A tryptophan set in a loop is the landmark of this site on the Activator of Hsp90 ATPase homologue 1/2-like C-terminal domain-containing protein from Mycobacteriales.

Target sequence: MTTITDVRREVTVATTPERAFDLFTNRMVEWWPEEHHLATSPVVAMTVEPRVGGRIYDSCEDGSESVWGQVTEWDPPAGFTFAWMITGTWQLETDVDKASRVSVSFAPDGDGTRVTVVHKDFWRLGEGGQGMADAVGAAEGWGSGLKRFAEFAAG

Starting nanobody: QVQLVESGGGMVQPGGSLRLSCAASGFTFSLHIMSWVRRAPGKGPEWVSVIIPKWGATSYADSVEGRFTISRDNAKNTLYLQMNSLKPEDTALYYCARQDGLTNVLEDGYWGQGTQVTVSS

Co-folded model of the target and the binder:
């Protein structure tokens, strides 16, 4: 009934799709904005398990783990999709069918790679879906994250 | 020790306003997701609003969207709820709640003792 616009953000990075995919998924803790960490213990690693059904989670200094994503498509180096396991009320979601989706694609763009994030299916969240779209679509959301990634990939 | 002390409740006529405050101590307030939760007479707990640390993103229950505003002052370790256009249905005991990372505040949150809000003619 209510339509919530997908959030689409992109950057171009000066490397191959294979390298961009690797940096995005295997070195996430090095570029993910610190201010977006939700854990209350310092995050020391971020892991993307490389398979459908894989978890996306933070590992913290106190030994805890904080799972916030579940891989739903895995197609390296072209892209992957994951369920954003955070409710519209910023709590843990455990039902993948109630989670919005984030698709990340890596396409050749001249001598570099166009990295595109599409955060979609906010209707799955029900309550708080528009609020989540607004948050991740704001300047501090995916745009800031992709800018950090592009800076990381250039260095 | 962790403490959350709510204040600012009271009786108000429909259409009125109240501002709730929650004084937090015993933990690093600025690192925690904070929520307001309420319990109306004869009903179970209901999440009202949430505010993310650092980023500052907020979310609201459909029943209060547009009328309530959550905010925080990390320098004063205080959470606020501005409640406007109050309705009799908003009558409840309002709790300040700390969420420990990405968890479920209704099940796993640390709650204060609450402050009563009564909206009646």
């Amino acid at each position: 009934m209510t339509t919530i616009t997908d959030v689409r953000r992109e950057v171009t990075v000066a490397t191959t799709p294979e390298r961009a995919f690797d940096l995005f998924t295997n070195r996430m803790v090095e570029w993910w904005p610190e201010e977006h960490h939700l854990a209350t213990s310092p995050v020391v690693a971020m892991t993307v398990e490389p398979r459908v059904g894989g978890r996306i989670y933070d590992s913290c200094e106190d030994g805890s783990e904080s799972v916030w994503g579940q891989v739903t498509e895995w197609d390296p180096p072209a892209g992957f999709t994951f369920a954003w396991m955070i409710t519209g009320t910023w709590q843990l979601e455990t039902d993948v069918d109630k989670a919005s989706r984030v698709s990340v694609s890596f396409a050749p763009d001249g001598d570099g790679t166009r990295v595109t994030v599409v955060h979609k299916d906010f209707w799955r969240l029900g309550e708080g879906g528009q609020g989540m779209a607004d948050a991740v679509g704001a300047a501090e959301g995916w745009g800031s994250g992709l800018k950090r990634f592009a800076e990381f990939a250039a260095g | 020790q962790v403490q959350l002390v709510e204040s600012g409740g009271g009786m108000v006529q429909p259409g009125g306003s109240l501002r709730l405050s929650c004084a937090a101590s015993g933990f690093t307030f600025s690192l925690h997701i904070m929520s307001w939760v309420r319990r109306a007479p004869g009903k179970g707990p209901e999440w009202v609003s949430v505010i993310i640390p650092k980023w500052g993103a907020t979310s609201y229950a459909d029943s209060v969207e547009g009328r309530f505003t959550i905010s925080r002052d990390n320098a004063k370790n205080t959470l606020y709820l501005q409640m406007n256009s109050l309705k009799p249905e908003d009558t409840a005991l309002y709790y300040c709640a700390r969420q420990d990372g990405l968890t479920n505040v209704l099940e796993d949150g640390y709650w204060g003792q609450g402050t009563q809000v009564t909206v009646s003619s």

That residue, the target's Trp90, touches Val50, Ile52 and Trp55 in the binder's CDR2, while CDR3 lies along the target's Gln91 and Leu92. Numbering is sequential along each chain, and all substitutions are in the binder. Every structure and binding effect here is computed, not measured.

## Variant 1

Does valine 50 to leucine cost us anything in binding?

Yes, predicted binding falls sharply. Binder Val50 rests against the target's Thr89 and Trp90, and with leucine no reliable complex emerges. The space probably fits valine too closely to admit another carbon.

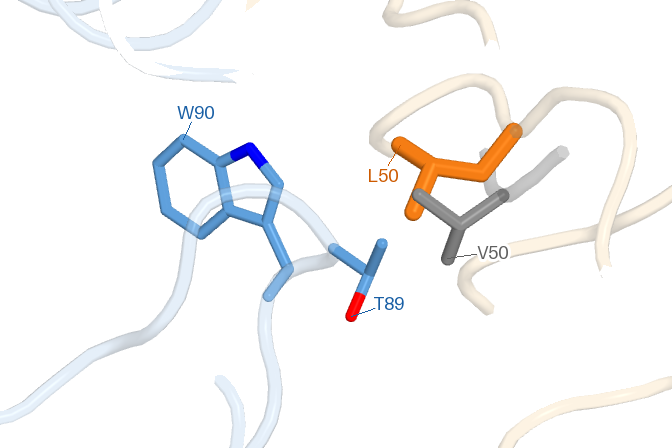
Valine 50 to leucine beside target Thr89 and Trp90, with the old side chain gray, the new one orange and target residues blue. Throughout, dashed lines are the polar contacts of just the one model drawn; the text follows the consensus of the predictions, so the two can differ.

## Variant 2

Do isoleucine 52 to leucine, threonine 103 to serine and asparagine 104 to histidine together damage binding?

They don't; modelled binding improves, and all three are carried forward. Binder Leu52 keeps the contact with target Trp90 and also reaches Leu38, extending the hydrophobic packing. Binder Ser103 loses threonine's backbone hydrogen bond with target Leu92, but His104 bonds to that backbone and lies against target Gln91, which asparagine only grazed. Elsewhere, binder Leu31 meets target Thr40, and binder Trp55 meets target Glu140 and Gly141. This variant cannot separate the contributions of its substitutions.

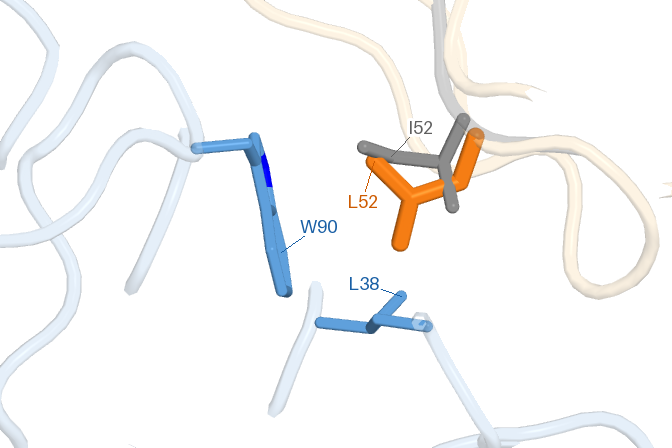
Isoleucine 52 to leucine, with target Leu38 and Trp90.

## Variant 3

Does lysine 54 to serine improve binding?

No, it makes predicted binding worse. In CDR2, serine still touches target Glu35 and adds a hydrogen bond to its backbone. Binder Ile33 and Ala57 gain contacts with target Leu38 and Ala135, while binder Leu31 leaves target Thr40. Lysine's positive charge near the glutamate may be worth more than these gains.

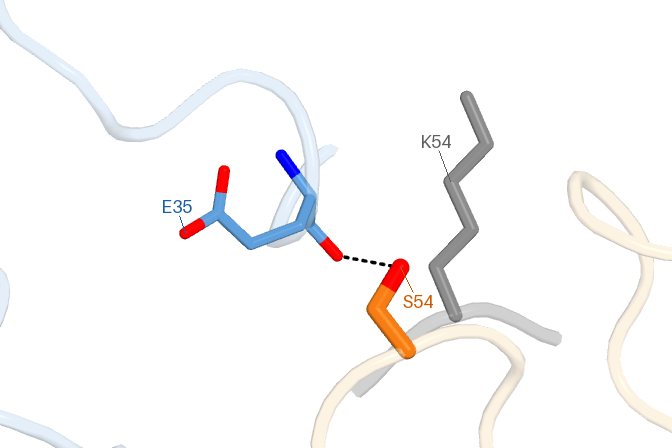
Lysine 54 to serine, with target Glu35.

## Variant 4

Is leucine 102 to threonine a neutral change?

No, it is predicted to be very detrimental. Leu102 in CDR3 nestles among the target's Leu38, Ile86, Gln91 and Leu92, and shares a backbone hydrogen bond with the last. Threonine leaves the binder without a convincing placement, probably because it is too short and polar for this largely hydrophobic patch.

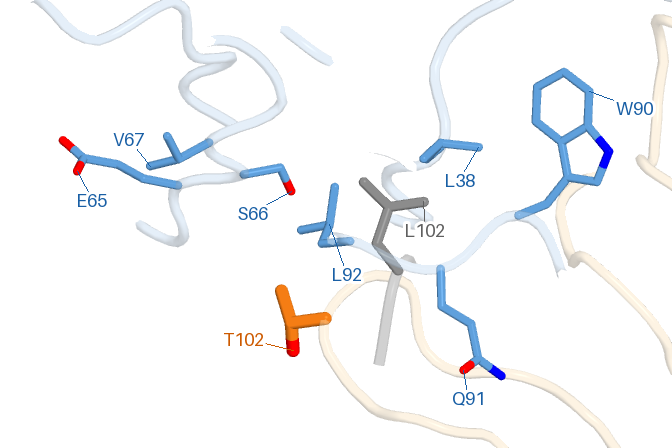
Leucine 102 to threonine, with target residues including Leu38, Trp90, Gln91 and Leu92.

## Variant 5

How does histidine 104 to tyrosine fare against the best design so far?

It fares far worse in the prediction. Binder His104 contacts target Gln91 and hydrogen-bonds to the Leu92 backbone, whereas the tyrosine variant has no trustworthy bound structure. The larger ring may not fit along this target loop.

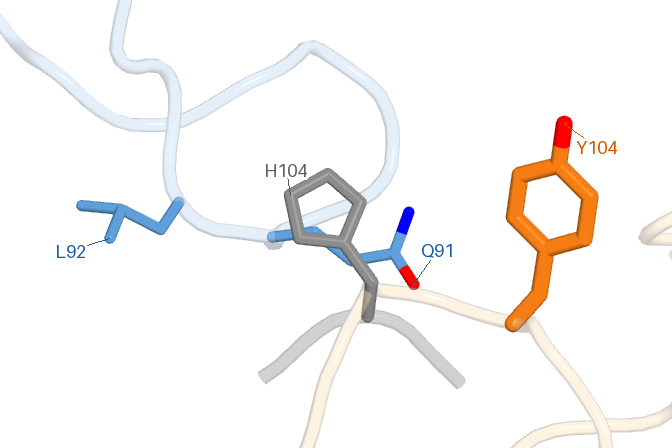
Histidine 104 to tyrosine, laid onto the earlier design's pose beside target Gln91 and Leu92.

## Variant 6

True or false: serine 59 to asparagine would boost affinity?

True, computed affinity goes up, and Asn59 joins the best design so far. Ser59 in CDR2 hydrogen-bonds to the backbone of target Gly88. Asparagine keeps that bond, adds another to the target's Gly128 backbone and touches Gly131, although binder Leu31 loses target Thr40. Glycines leave their backbones accessible, and the longer amide seems well suited to bridging them.

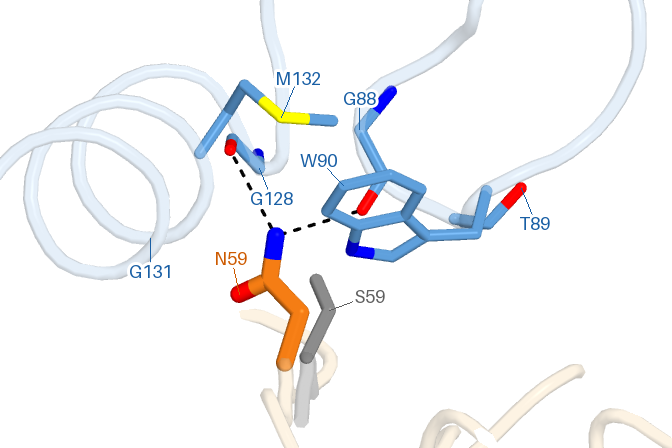
Serine 59 to asparagine, with target residues including Gly88, Gly128 and Gly131.

## Variant 7

Does combining leucine 52 to proline, glutamine 99 to arginine and serine 103 to threonine cost us anything?

Yes, much of the predicted binding is lost, and no dependable complex forms. Proline could disturb CDR2's packing against target Leu38 and Trp90, and arginine may not reproduce binder Gln99's hydrogen bond to the Trp90 backbone. Thr103 was in the starting binder and seems a less likely cause, but none is tested alone.

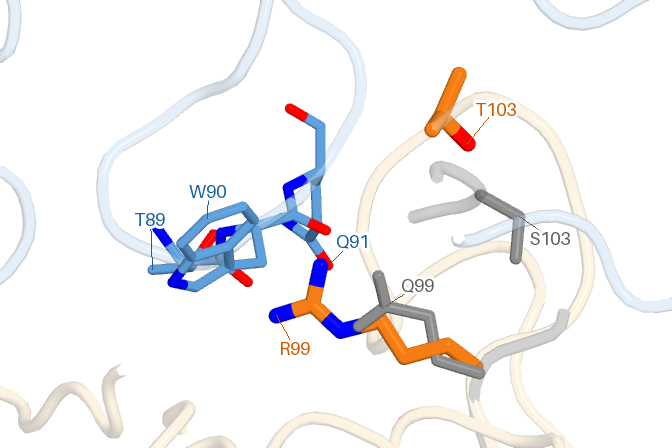
Glutamine 99 to arginine and serine 103 to threonine, laid onto the earlier pose beside target Thr89, Trp90 and Gln91.

## Variant 8

Do leucine 52 to glutamate, tryptophan 55 to aspartate and glutamine 99 to threonine damage binding?

They do; modelled binding suffers badly, with no clear docking position. Binder Trp55 normally spreads across the target's His36, Trp90, Ala135, Val136, Glu140 and Gly141, and bonds backbone to backbone with Glu35. Acids at 52 and 55 plausibly remove hydrophobic cover and repel the target's glutamates, while threonine may fall short of the Trp90 backbone. Their separate shares are unknown.

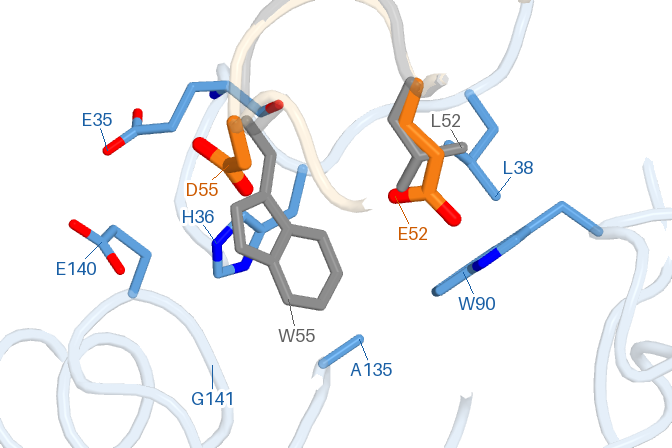
Tryptophan 55 to aspartate and leucine 52 to glutamate, laid onto the earlier pose near target Glu35, Leu38, Trp90 and Glu140.

## Variant 9

Does proline 53 to leucine improve binding?

No, binding is expected to weaken. Binder Pro53 has no lasting target contact. Leucine reaches target Leu38, but binder Trp55 loses its backbone hydrogen bond with target Glu35. This suggests that proline helps by holding CDR2 in shape.

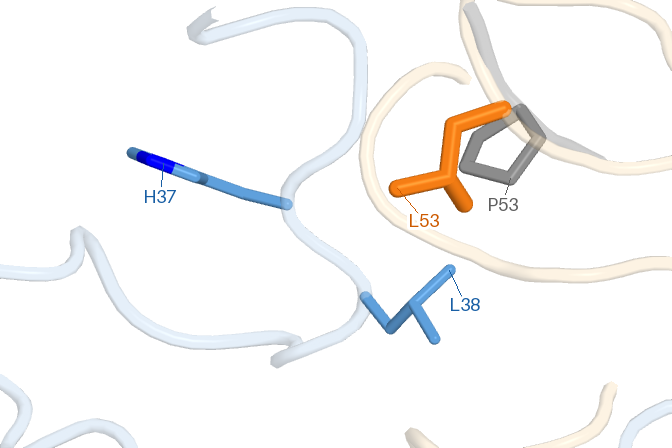
Proline 53 to leucine, with target His37 and Leu38.

## Variant 10

Is asparagine 59 to aspartate neutral as far as binding goes?

No, it is computed to be severely detrimental, and the binder finds no reliable position. Aspartate matches asparagine's size, but its charged side chain cannot donate hydrogen bonds as asparagine and serine can. The target's backbone at Gly88 and Gly128 probably needs a donor.

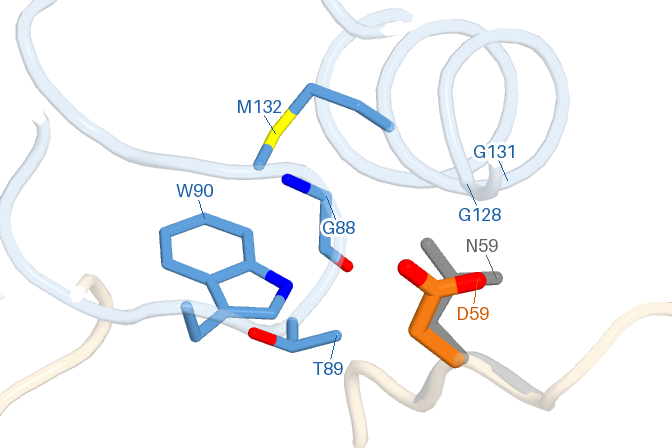
Asparagine 59 to aspartate, laid onto the earlier pose near target Gly88, Gly128 and Gly131.

## Variant 11

How does asparagine 59 to tyrosine compare with the best design so far?

It is predicted to fare much worse. Tyrosine still touches target Gly131 but loses the hydrogen bonds to Gly88 and Gly128. Binder Val50 also parts from target Trp90, and binder Asp62 from target Glu127, as though the bulky ring pries the surfaces apart.

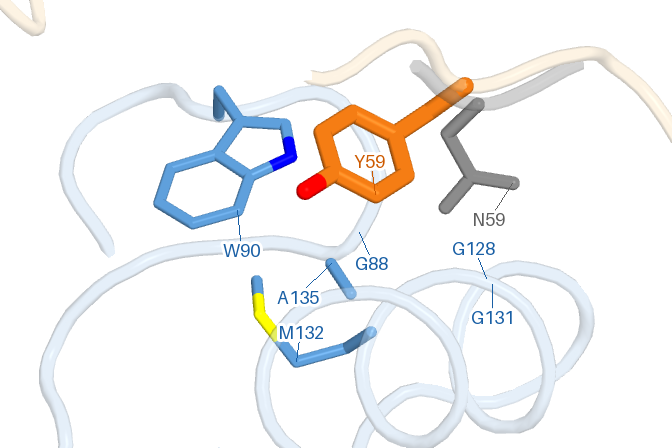
Asparagine 59 to tyrosine, with target residues including Gly88, Trp90, Gly128 and Gly131.

## Variant 12

True or false: histidine 104 to asparagine would boost affinity?

False; predicted affinity stays about level, and the binder keeps His104. Asparagine only brushes target Gln91 and lacks the bond to Leu92, so histidine's contacts appear dispensable. The gain in variant 2 may therefore owe more to binder Leu52 or Ser103.

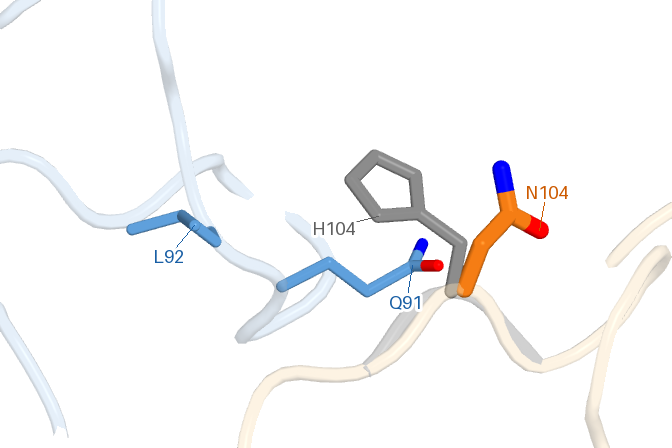
Histidine 104 to asparagine, with target Gln91 and Leu92.

## Variant 13

Is there a cost to combining isoleucine 33 to methionine, asparagine 59 to methionine and leucine 102 to tyrosine?

Yes, computed binding drops steeply, leaving no credible complex. Ile33 in CDR1 only skims target Leu38 and Trp90. Binder Met59 lacks the amide that bridges the target's glycines, and Tyr102 may overfill the patch between target Leu38 and Leu92. Any of the three could contribute.

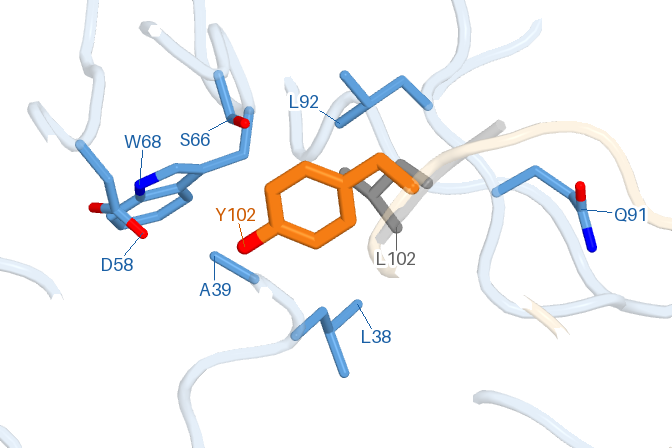
Leucine 102 to tyrosine, with target residues including Leu38, Trp68, Gln91 and Leu92.

## Variant 14

Does leucine 106 to asparagine damage binding?

It does; predicted binding suffers greatly, and the binder's placement becomes uncertain. Binder Leu106 hardly reaches target Gln91, so the contacts do not explain this. It may support the fold of CDR3.

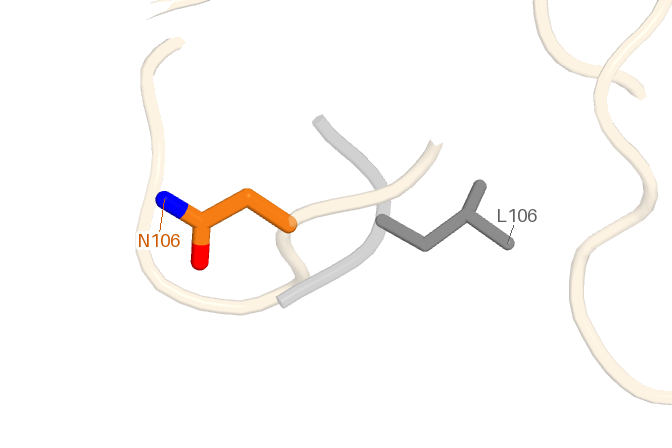
Leucine 106 to asparagine, laid onto the earlier pose, with no target residue close enough to draw.

## Variant 15

Do leucine 52 to proline, asparagine 59 to serine and glutamine 99 to arginine improve binding?

No, they make modelled binding far worse, with no well-defined complex. Returning to binder Ser59 presumably gives up the bond to target Gly128, but earlier designs dock with serine. Binder Pro52 and Arg99, shared with variant 7, both replace partners of target Trp90 and are likelier causes, singly or together.

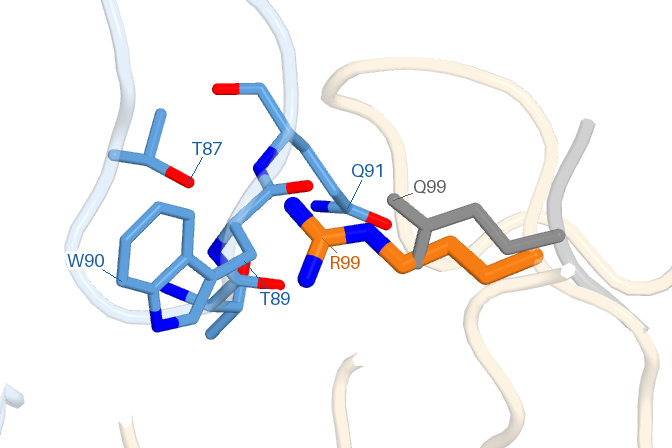
Glutamine 99 to arginine, laid onto the earlier pose beside target Thr87, Thr89, Trp90 and Gln91.

## What this target wants

The best design overall is variant 6: QVQLVESGGGMVQPGGSLRLSCAASGFTFSLHIMSWVRRAPGKGPEWVSVILPKWGATNYADSVEGRFTISRDNAKNTLYLQMNSLKPEDTALYYCARQDGLSHVLEDGYWGQGTQVTVSS

It carries Leu52, Asn59, Ser103 and His104, and is predicted to bind far better than the start, with a confidently modelled interface.

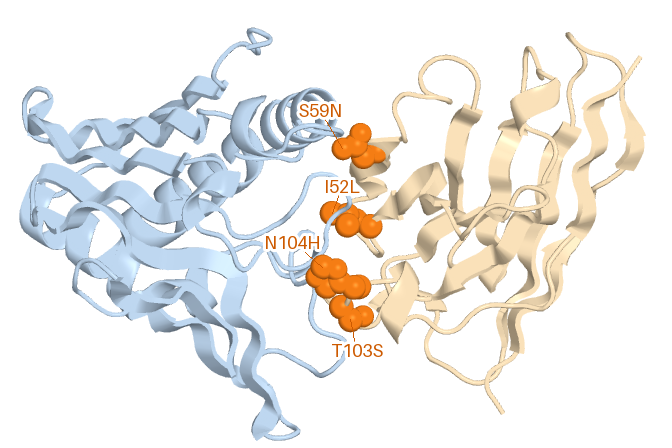
The final complex, with the target pale blue, the binder pale orange and side chains that differ from the start as orange spheres.

The predictions favor closely fitted hydrophobic side chains: binder Val50, Leu52 and Trp55 around target Trp90, and binder Leu102 among target Leu38, Ile86 and Leu92. They also favor neutral hydrogen-bonding partners for the target's backbone, most clearly the compact amide of binder Asn59, with Gln99 retained beside target Trp90. Binder position 54 prefers lysine to serine, and 104 accepts histidine or asparagine.

They disfavor extra bulk at binder positions 50, 59 and 104, an acid at 59 and a small polar residue at 102. Proline at 52, acids at 52 and 55, and replacements of Gln99 are suspect, though seen only in combinations. Finally, they favor keeping binder Pro53 and Leu106, which scarcely meet the target but may shape the loops that do.